# Tuning a minibinder against a UspA domain protein

The target, a UspA domain protein: MYSHILFPTDGSDCADAALDHAIEHARTYDATLVALYVADVREVGYAAPALSLERVREALLESGEQVLDRVAQAAREAGVEVETVVTEGTPASEIIRHADEREVDLVVMGTHGRSGIDRYLIGSVAERVVRGSDAPVLTVRQESS

The starting 84-residue minibinder: GEKEFSIIFRDRKNGEWIRLAASAKNLEKLIRASSGDKKFSEKDRKRLRAFLDVIKRLAKKYGRKATVKLFDSSNGRLKLRITA

Predicted complex (target, then binder):
Amino acid sequence: MYSHILFPTDGSDCADAALDHAIEHARTYDATLVALYVADVREVGYAAPALSLERVREALLESGEQVLDRVAQAAREAGVEVETVVTEGTPASEIIRHADEREVDLVVMGTHGRSGIDRYLIGSVAERVVRGSDAPVLTVRQESS
Amino acid sequence: GEKEFSIIFRDRKNGEWIRLAASAKNLEKLIRASSGDKKFSEKDRKRLRAFLDVIKRLAKKYGRKATVKLFDSSNGRLKLRITA
């Protein structure tokens, strides 16, 4: 009955809280955790025009591999089967694409928190994923102090 | 804009807010599949069952006692109820 849970991450502290929830659900449903890192080369390159896009891509891919190594280690320590995917593109589009291709049952992701209500419990990326994906989305926000 | 279903839970112990959300369009698709509409696949029905299971687990974990009913098939409307 279970297949895949997609866990998109940028390696932030908000993503770490969501990782615990993703692992818990994957273990409960005997599902494979698919950890996804999206390198948004154009967004970073636009913000730092002095750098070549090749240098930006290389740095983001290396960072993504390091983030996903930590995720994979945590999943294996919990007895959860894990796949890691580093891809390039716009975060929401790539998350939707991978969710659809694997027909995932759930997307679990973090969002950077601001104090407040529903509008701050879902970031612009998560909002786009909810609208564009067949899978439900679980977002986790840690309160800041 | 598009309408969304969402439920929000508070984990006071860990200082977390958890939101489960789905588009209303996709949720309506899954509900129609559960009512036996031949246009929808068994995979769509499995997805609905999985979604319901997530809601029930979160409701139990965070202290909301719930009977979850996603639709009233007699009128075809989407209906979600969490009741004690």

The site centers on the target strand running from V137 to Q142, which pairs with the binder's second strand. The binder's first helix sits by the target loop from S133 to P136. Its second helix reaches that loop, the loop around target E103, and the helix carrying target E24, T28 and Y29.

All structures and binding effects here are computed predictions, and none is a measurement. Each variant is made from, and compared with, the best design so far, the incumbent. Residues belong to the binder unless labeled as the target's.

## The paired strand and the second helix

R19D changes a second-strand residue whose backbone hydrogen-bonds to that of target T139. Predicted affinity turns out far lower, and the variant has no reliable placement on the target. Aspartate is a poor strand former and reverses the charge, and either could contribute.

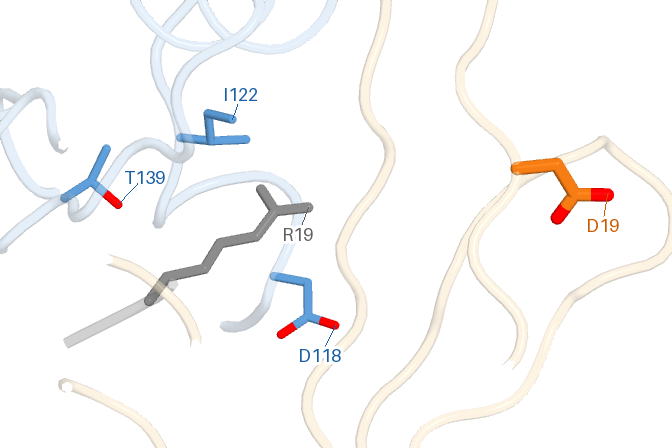
R19D laid onto the earlier pose near target D118, I122 and T139, with the old side chain gray, the new one orange and target residues blue. Dashes in these pictures mark polar contacts in a single prediction; the description keeps to bonds found in a majority of the models.

R57Y replaces a second-helix arginine that hydrogen-bonds to and rests against target T28. The modelled interaction loses strength against the incumbent. No clear binding mode emerges, so tyrosine may be unable to replace the arginine's contribution in this background.

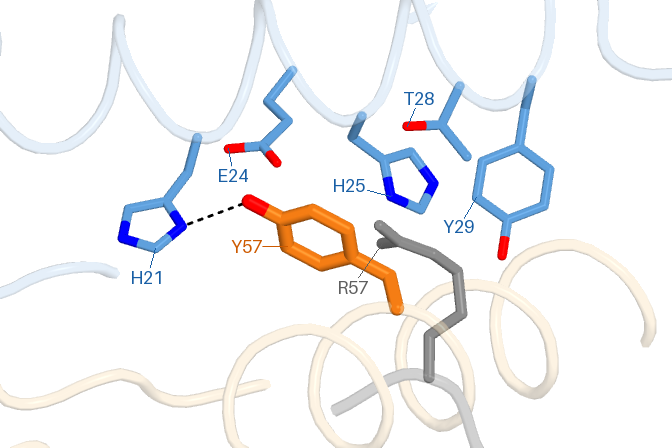
R57Y beside target E24, H25, T28 and Y29.

E16N shortens a second-strand residue that hydrogen-bonds to target H21 and touches target V140. Placed in the incumbent, it leaves predicted binding about where it was and is not kept. N16 lies along target V140, R141 and Q142 and bonds to the backbone of target E143. Meanwhile R10, N14 and G15 lose polar links to target Q142 and E143, which suggests an even trade.

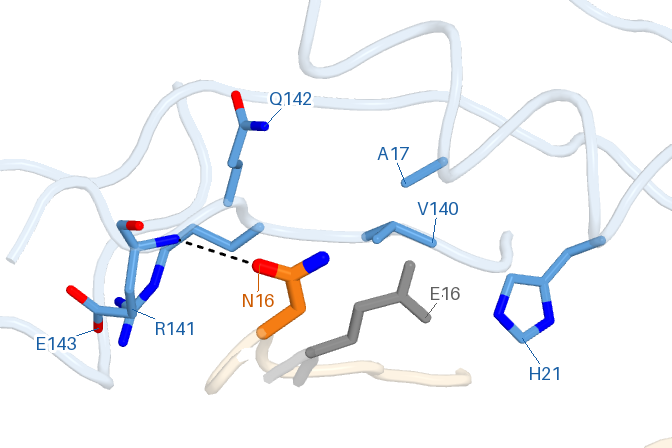
E16N with target H21 and V140 through E143.

R19A trims the residue paired with target T139 to a methyl side chain. The computed effect on binding is a large reduction, with no dependable pose. Since alanine adds no negative charge, losing arginine itself appears costly.

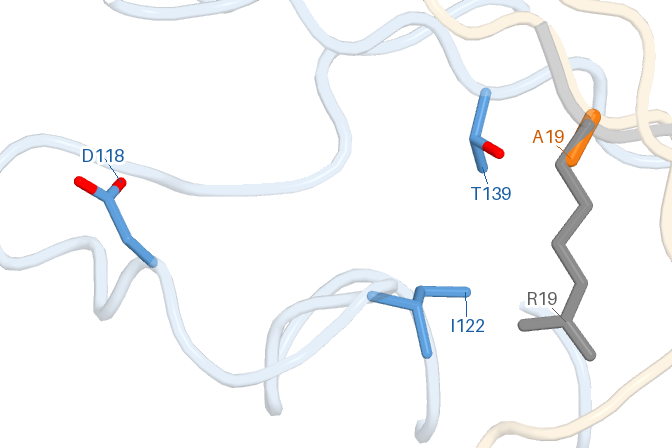
R19A near target D118, I122 and T139.

R19S puts a small hydroxyl side chain at the same backbone pairing with target T139. Predicted affinity turns out lower, and the placement is again uncertain. The contacts do not explain why serine costs less than alanine.

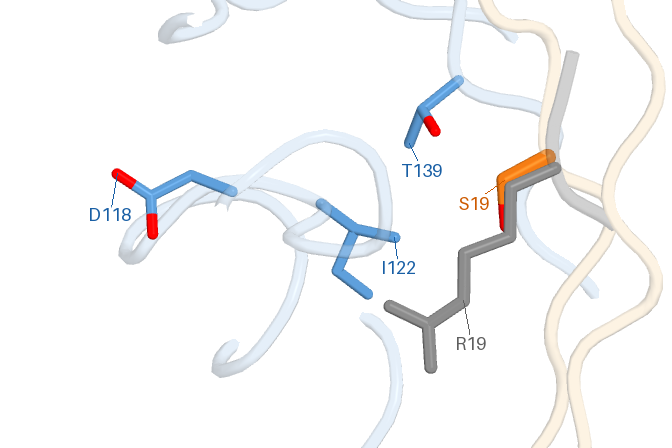
R19S near target D118, I122 and T139.

## The first helix and the neighboring strand

K25R alters a first-helix lysine with no consistent target contact. The modelled interaction gains strength, and this variant replaces the starting design as incumbent. R25 hydrogen-bonds to the backbone of target R131, plausibly because guanidinium offers more reach and more donors. Salt bridges also appear from R19 to target E127 and from K29 to target D134, while N14 loses its bond to target Q142.

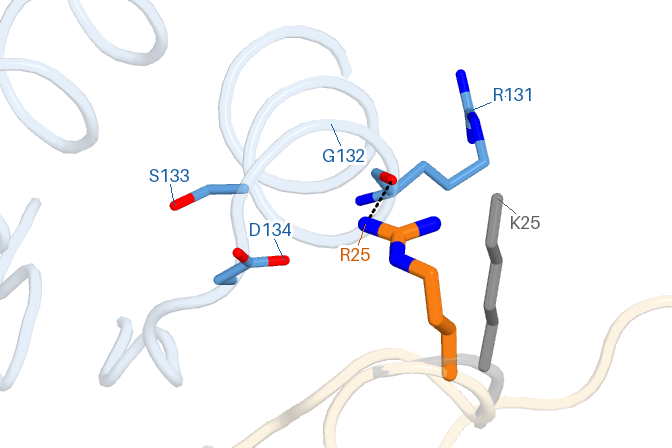
K25R beside target R131 through D134.

E4Q, E16R and K29Y come together. In the incumbent, first-strand E4 sits near the like charge of target E127, E16 contacts target H21 and V140, and K29 pairs with target D134. The combination leaves expected binding about where it was and is not carried forward.

Q4 hydrogen-bonds to target E127 and touches target V130, while R16 forms a salt bridge with target D20 and contacts target A17, V140 and Q142. However, the binder's new Y29 finds no steady partner, and R19 loses its salt bridge. Gains and losses may cancel.

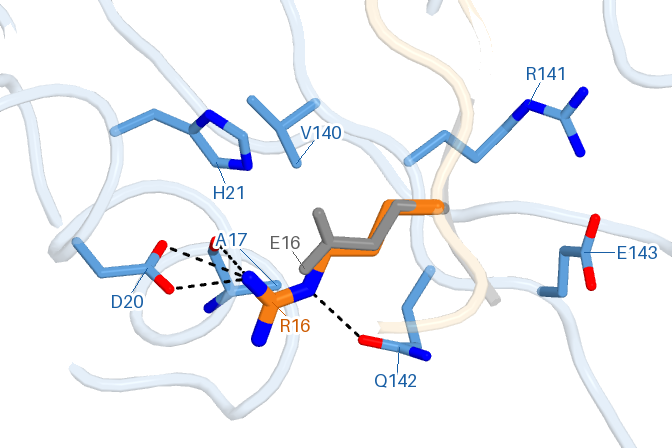
E16R among target A17, D20, H21, V140 and Q142.

I18L, R25Q and K43R change, respectively, a strand residue lying against target H21 and L138, the donor to target R131's backbone, and a second-helix lysine engaging target E103 and D105. Their predicted effect on binding is a large reduction, and no convincing complex forms. Giving up R25 is a reasonable suspect, but this variant cannot separate the three.

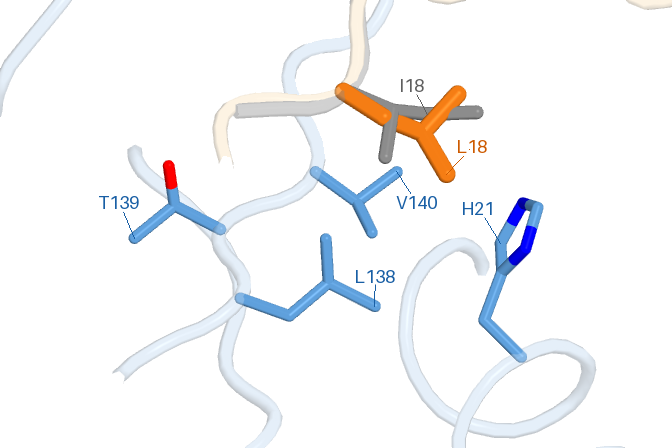
I18L with target H21, L138 and V140.

I18Y, L20Y and A21V all enlarge second-strand residues. I18 touches target H21 and L138, L20 also touches target L138, and A21 meets target V130 while pairing with the backbone of target V137. Computed affinity turns out far lower, without a trustworthy pose. The combined bulk may keep the strands from coming close enough to pair.

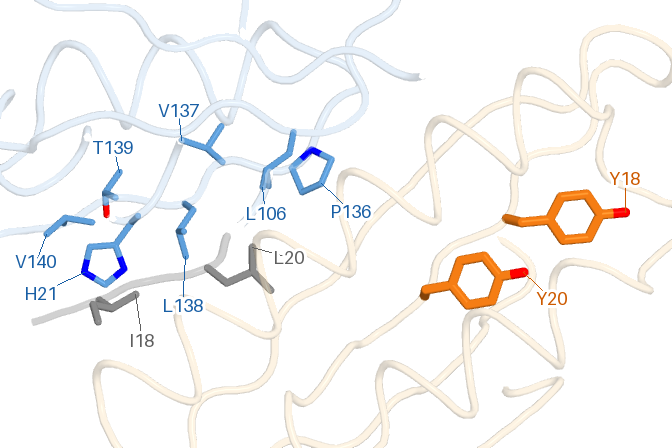
I18Y and L20Y laid onto the earlier pose near target H21, L106, P136 and L138.

L30Y replaces a first-helix leucine that makes no lasting target contact. The predicted interaction gains a great deal of strength, making this the incumbent. Y30 packs against target P136 and hydrogen-bonds to the backbone of target D134. Tyrosine probably suits this loop because its ring can cover proline while its hydroxyl reaches exposed backbone. Elsewhere, I18, R47 and A50 gain packing, although R19's salt bridge to target E127 disappears.

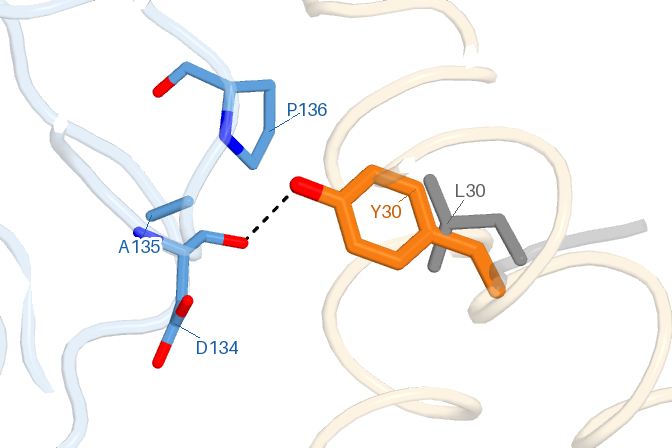
L30Y beside target D134, A135 and P136.

## The strand center and the helical face

R19D now enters the Y30 background, where R19 still pairs with the backbone of target T139. It shifts predicted binding very unfavorably and leaves the pose unresolved. This incumbent lacks the salt bridge to target E127, so that contact seems insufficient to explain the position's sensitivity.

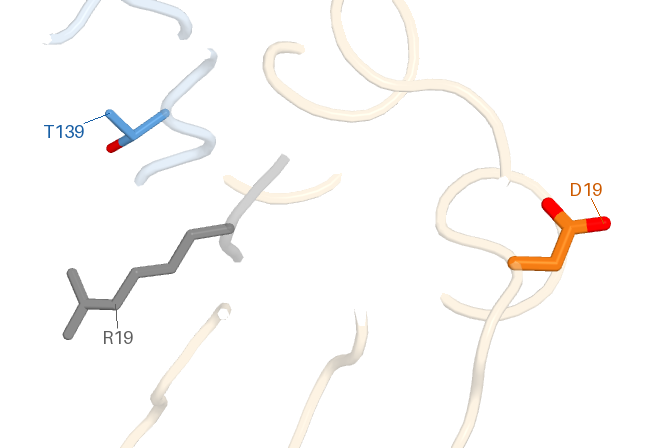
R19D laid onto the earlier pose opposite target T139.

I18L, A22V and K61Y are combined next. I18 touches target H21, L138 and V140, strand residue A22 rests on target P136, and second-helix K61 grazes target E24. The modelled effect on binding is a reduction. L18 keeps the same partners and Y61 meets target H25, but V22 leaves target P136 and only brushes target V130. W17 and N26 also lose contacts, so valine may be disturbing the fit, though it is not tested alone.

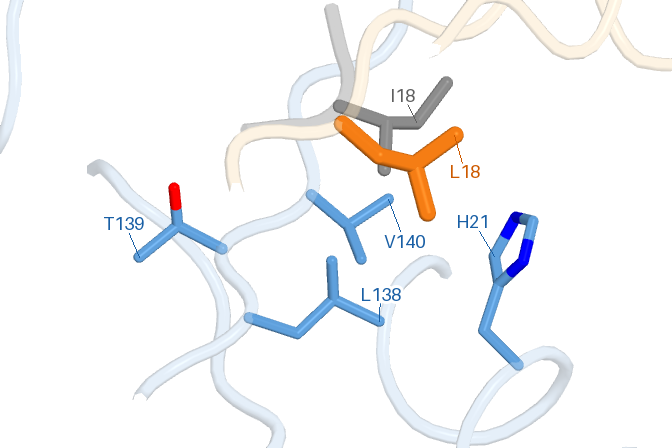
I18L in the triple variant, with target H21, L138 and V140.

I18L alone isolates the change against target H21, L138 and V140. Predicted affinity turns out essentially unchanged, and I18 stays. Leucine reaches the same residues, suggesting that either isomer fits and that the losses in both combinations containing I18L involve the accompanying mutations.

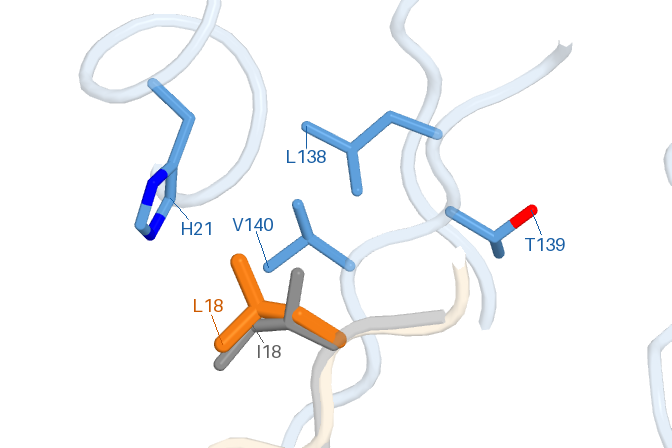
I18L alone, with target H21, L138 and V140.

R47Q changes a second-helix arginine that hydrogen-bonds to the backbone of target V104 and lies across target D105, D134, A135 and P136. The computed interaction loses much of its strength, and no well-defined pose remains. Shorter, neutral glutamine probably cannot span these two acidic loops as arginine does.

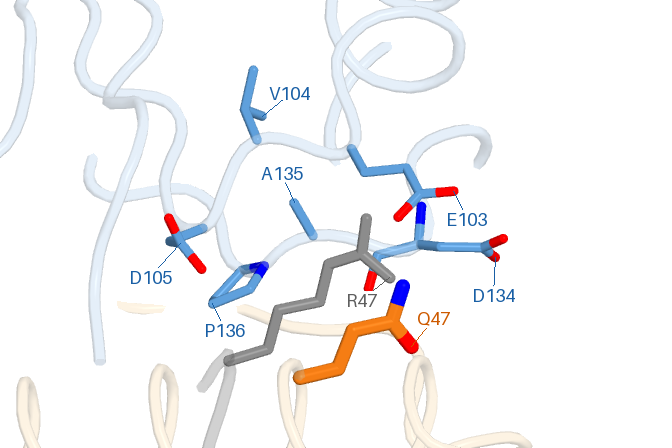
R47Q between target E103 through D105 and D134 through P136.

R57Y returns in a background where R57 forms a salt bridge with target E24, hydrogen-bonds to target H25 and touches target T28. Here it leaves predicted binding about where it was, and R57 is retained. Y57 packs against and hydrogen-bonds to target H21 and E24, while K61 gains contact with target H21 and L20 loses target L138. Given the earlier loss, the cost of this swap seems to depend on the rest of the interface.

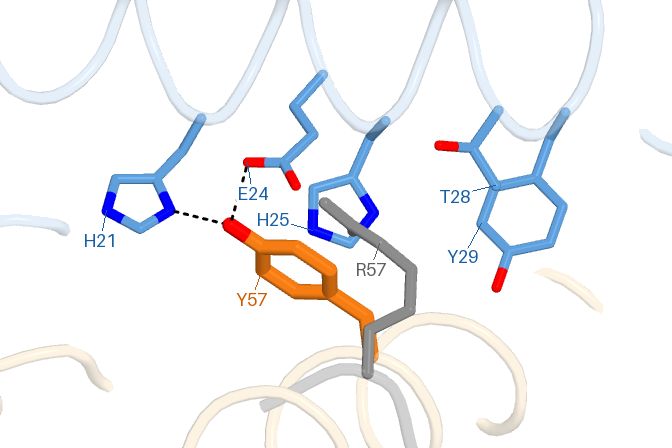
R57Y with target H21, E24, H25 and T28.

## Along target T139 to E143

R19L puts a hydrophobic residue at the backbone pairing with target T139. The expected effect on binding is a large reduction, with no reliable placement. Leucine is sizable and comfortable in strands, so those properties alone apparently cannot replace arginine.

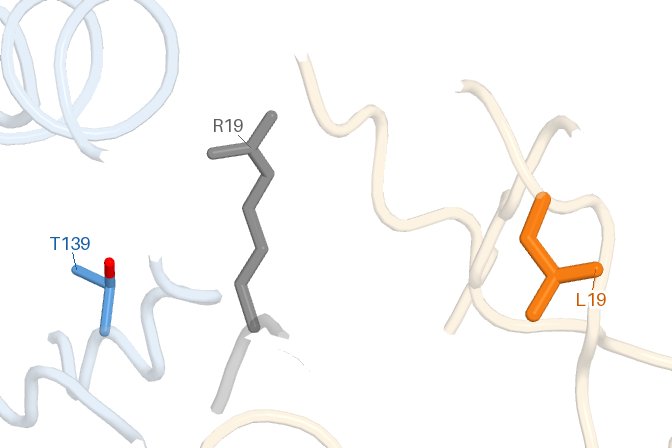
R19L laid onto the earlier pose opposite target T139.

E16Q, W17F and A50T span the second strand and second helix. E16 contacts target H21 and V140, W17 pairs with target R141 and hydrogen-bonds to target E143, and A50 touches target Y29 and D105. Predicted affinity turns out higher, and all three mutations enter the incumbent.

Q16 keeps its partners and adds a hydrogen bond to target Q142. F17 retains the backbone pairing and packs against target E143 without the hydrogen bond, while T50 rests on target D105. The N14 and G15 backbones bond to target Q142, and K46 gains a salt bridge with target D105. Removing a negative charge may help against this acidic target, but no single mutation can take the credit.

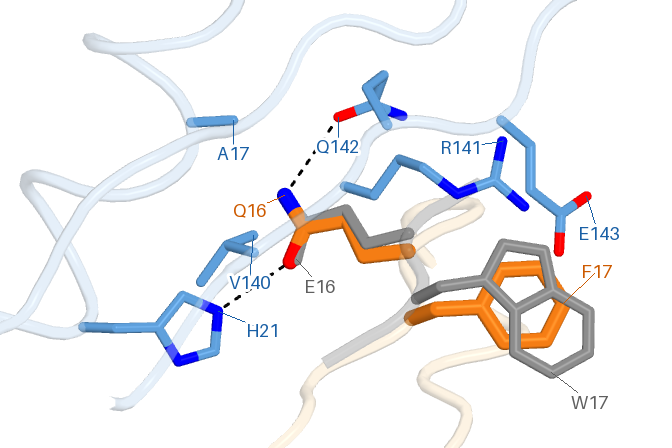
E16Q and W17F with target H21 and V140 through E143.

R19D is applied to this new incumbent, again at the residue paired with target T139. The modelled interaction loses a great deal of strength, so R19 stays. This time D19 keeps the backbone hydrogen bond, and the contacts do not account for the loss. A longer-range electrostatic preference for arginine is possible, and would fit the losses with every replacement tried.

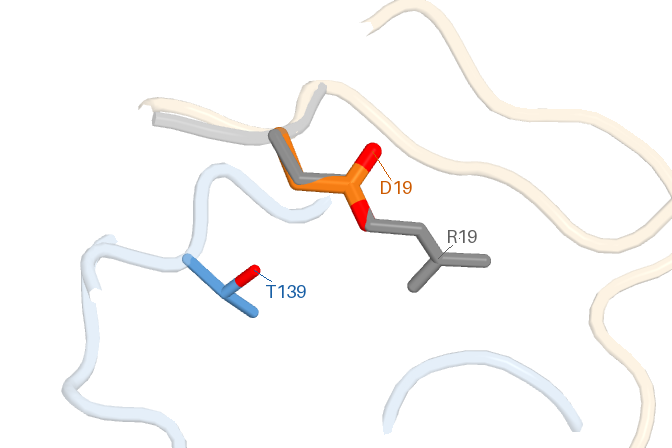
R19D opposite target T139.

## What this target wants from a binder

The best design overall carries E16Q, W17F, K25R, L30Y and A50T: GEKEFSIIFRDRKNGQFIRLAASARNLEKYIRASSGDKKFSEKDRKRLRTFLDVIKRLAKKYGRKATVKLFDSSNGRLKLRITA

It is predicted to bind far better than the starting design, with a confidently modelled interface.

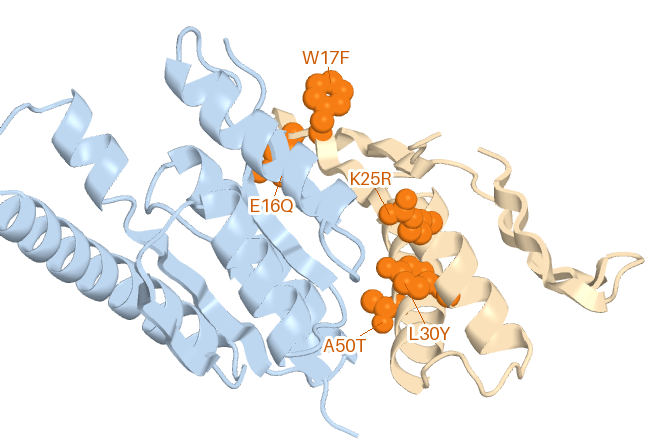
The final complex, with the target pale blue, the binder pale orange and side chains that differ from the start as orange spheres.

The predictions favor a paired strand in which binder positions 15, 17, 19 and 21 meet the backbones of target E143, R141, T139 and V137. Position 19 prefers arginine to every alternative tried, even though its lasting contact is through the backbone. Position 18 accepts isoleucine or leucine against target H21 and L138. Q16, F17 and T50 are favored as a set.

Beside the strand, the largest predicted gain comes from tyrosine at position 30, combining ring packing on target P136 with a hydrogen bond to the backbone of target D134. Arginine is favored at 47, bridging the acidic loops, and over lysine at 25, although R25's contact does not persist in the final model. K29, K43 and K46 supply positive charge to target D134 and D105.

The predictions argue against replacing R19, shortening R47 to glutamine, or enlarging positions 18, 20 and 21 together. A22V with K61Y also looks unfavorable, and tyrosine at 57 offers no predicted advantage over arginine.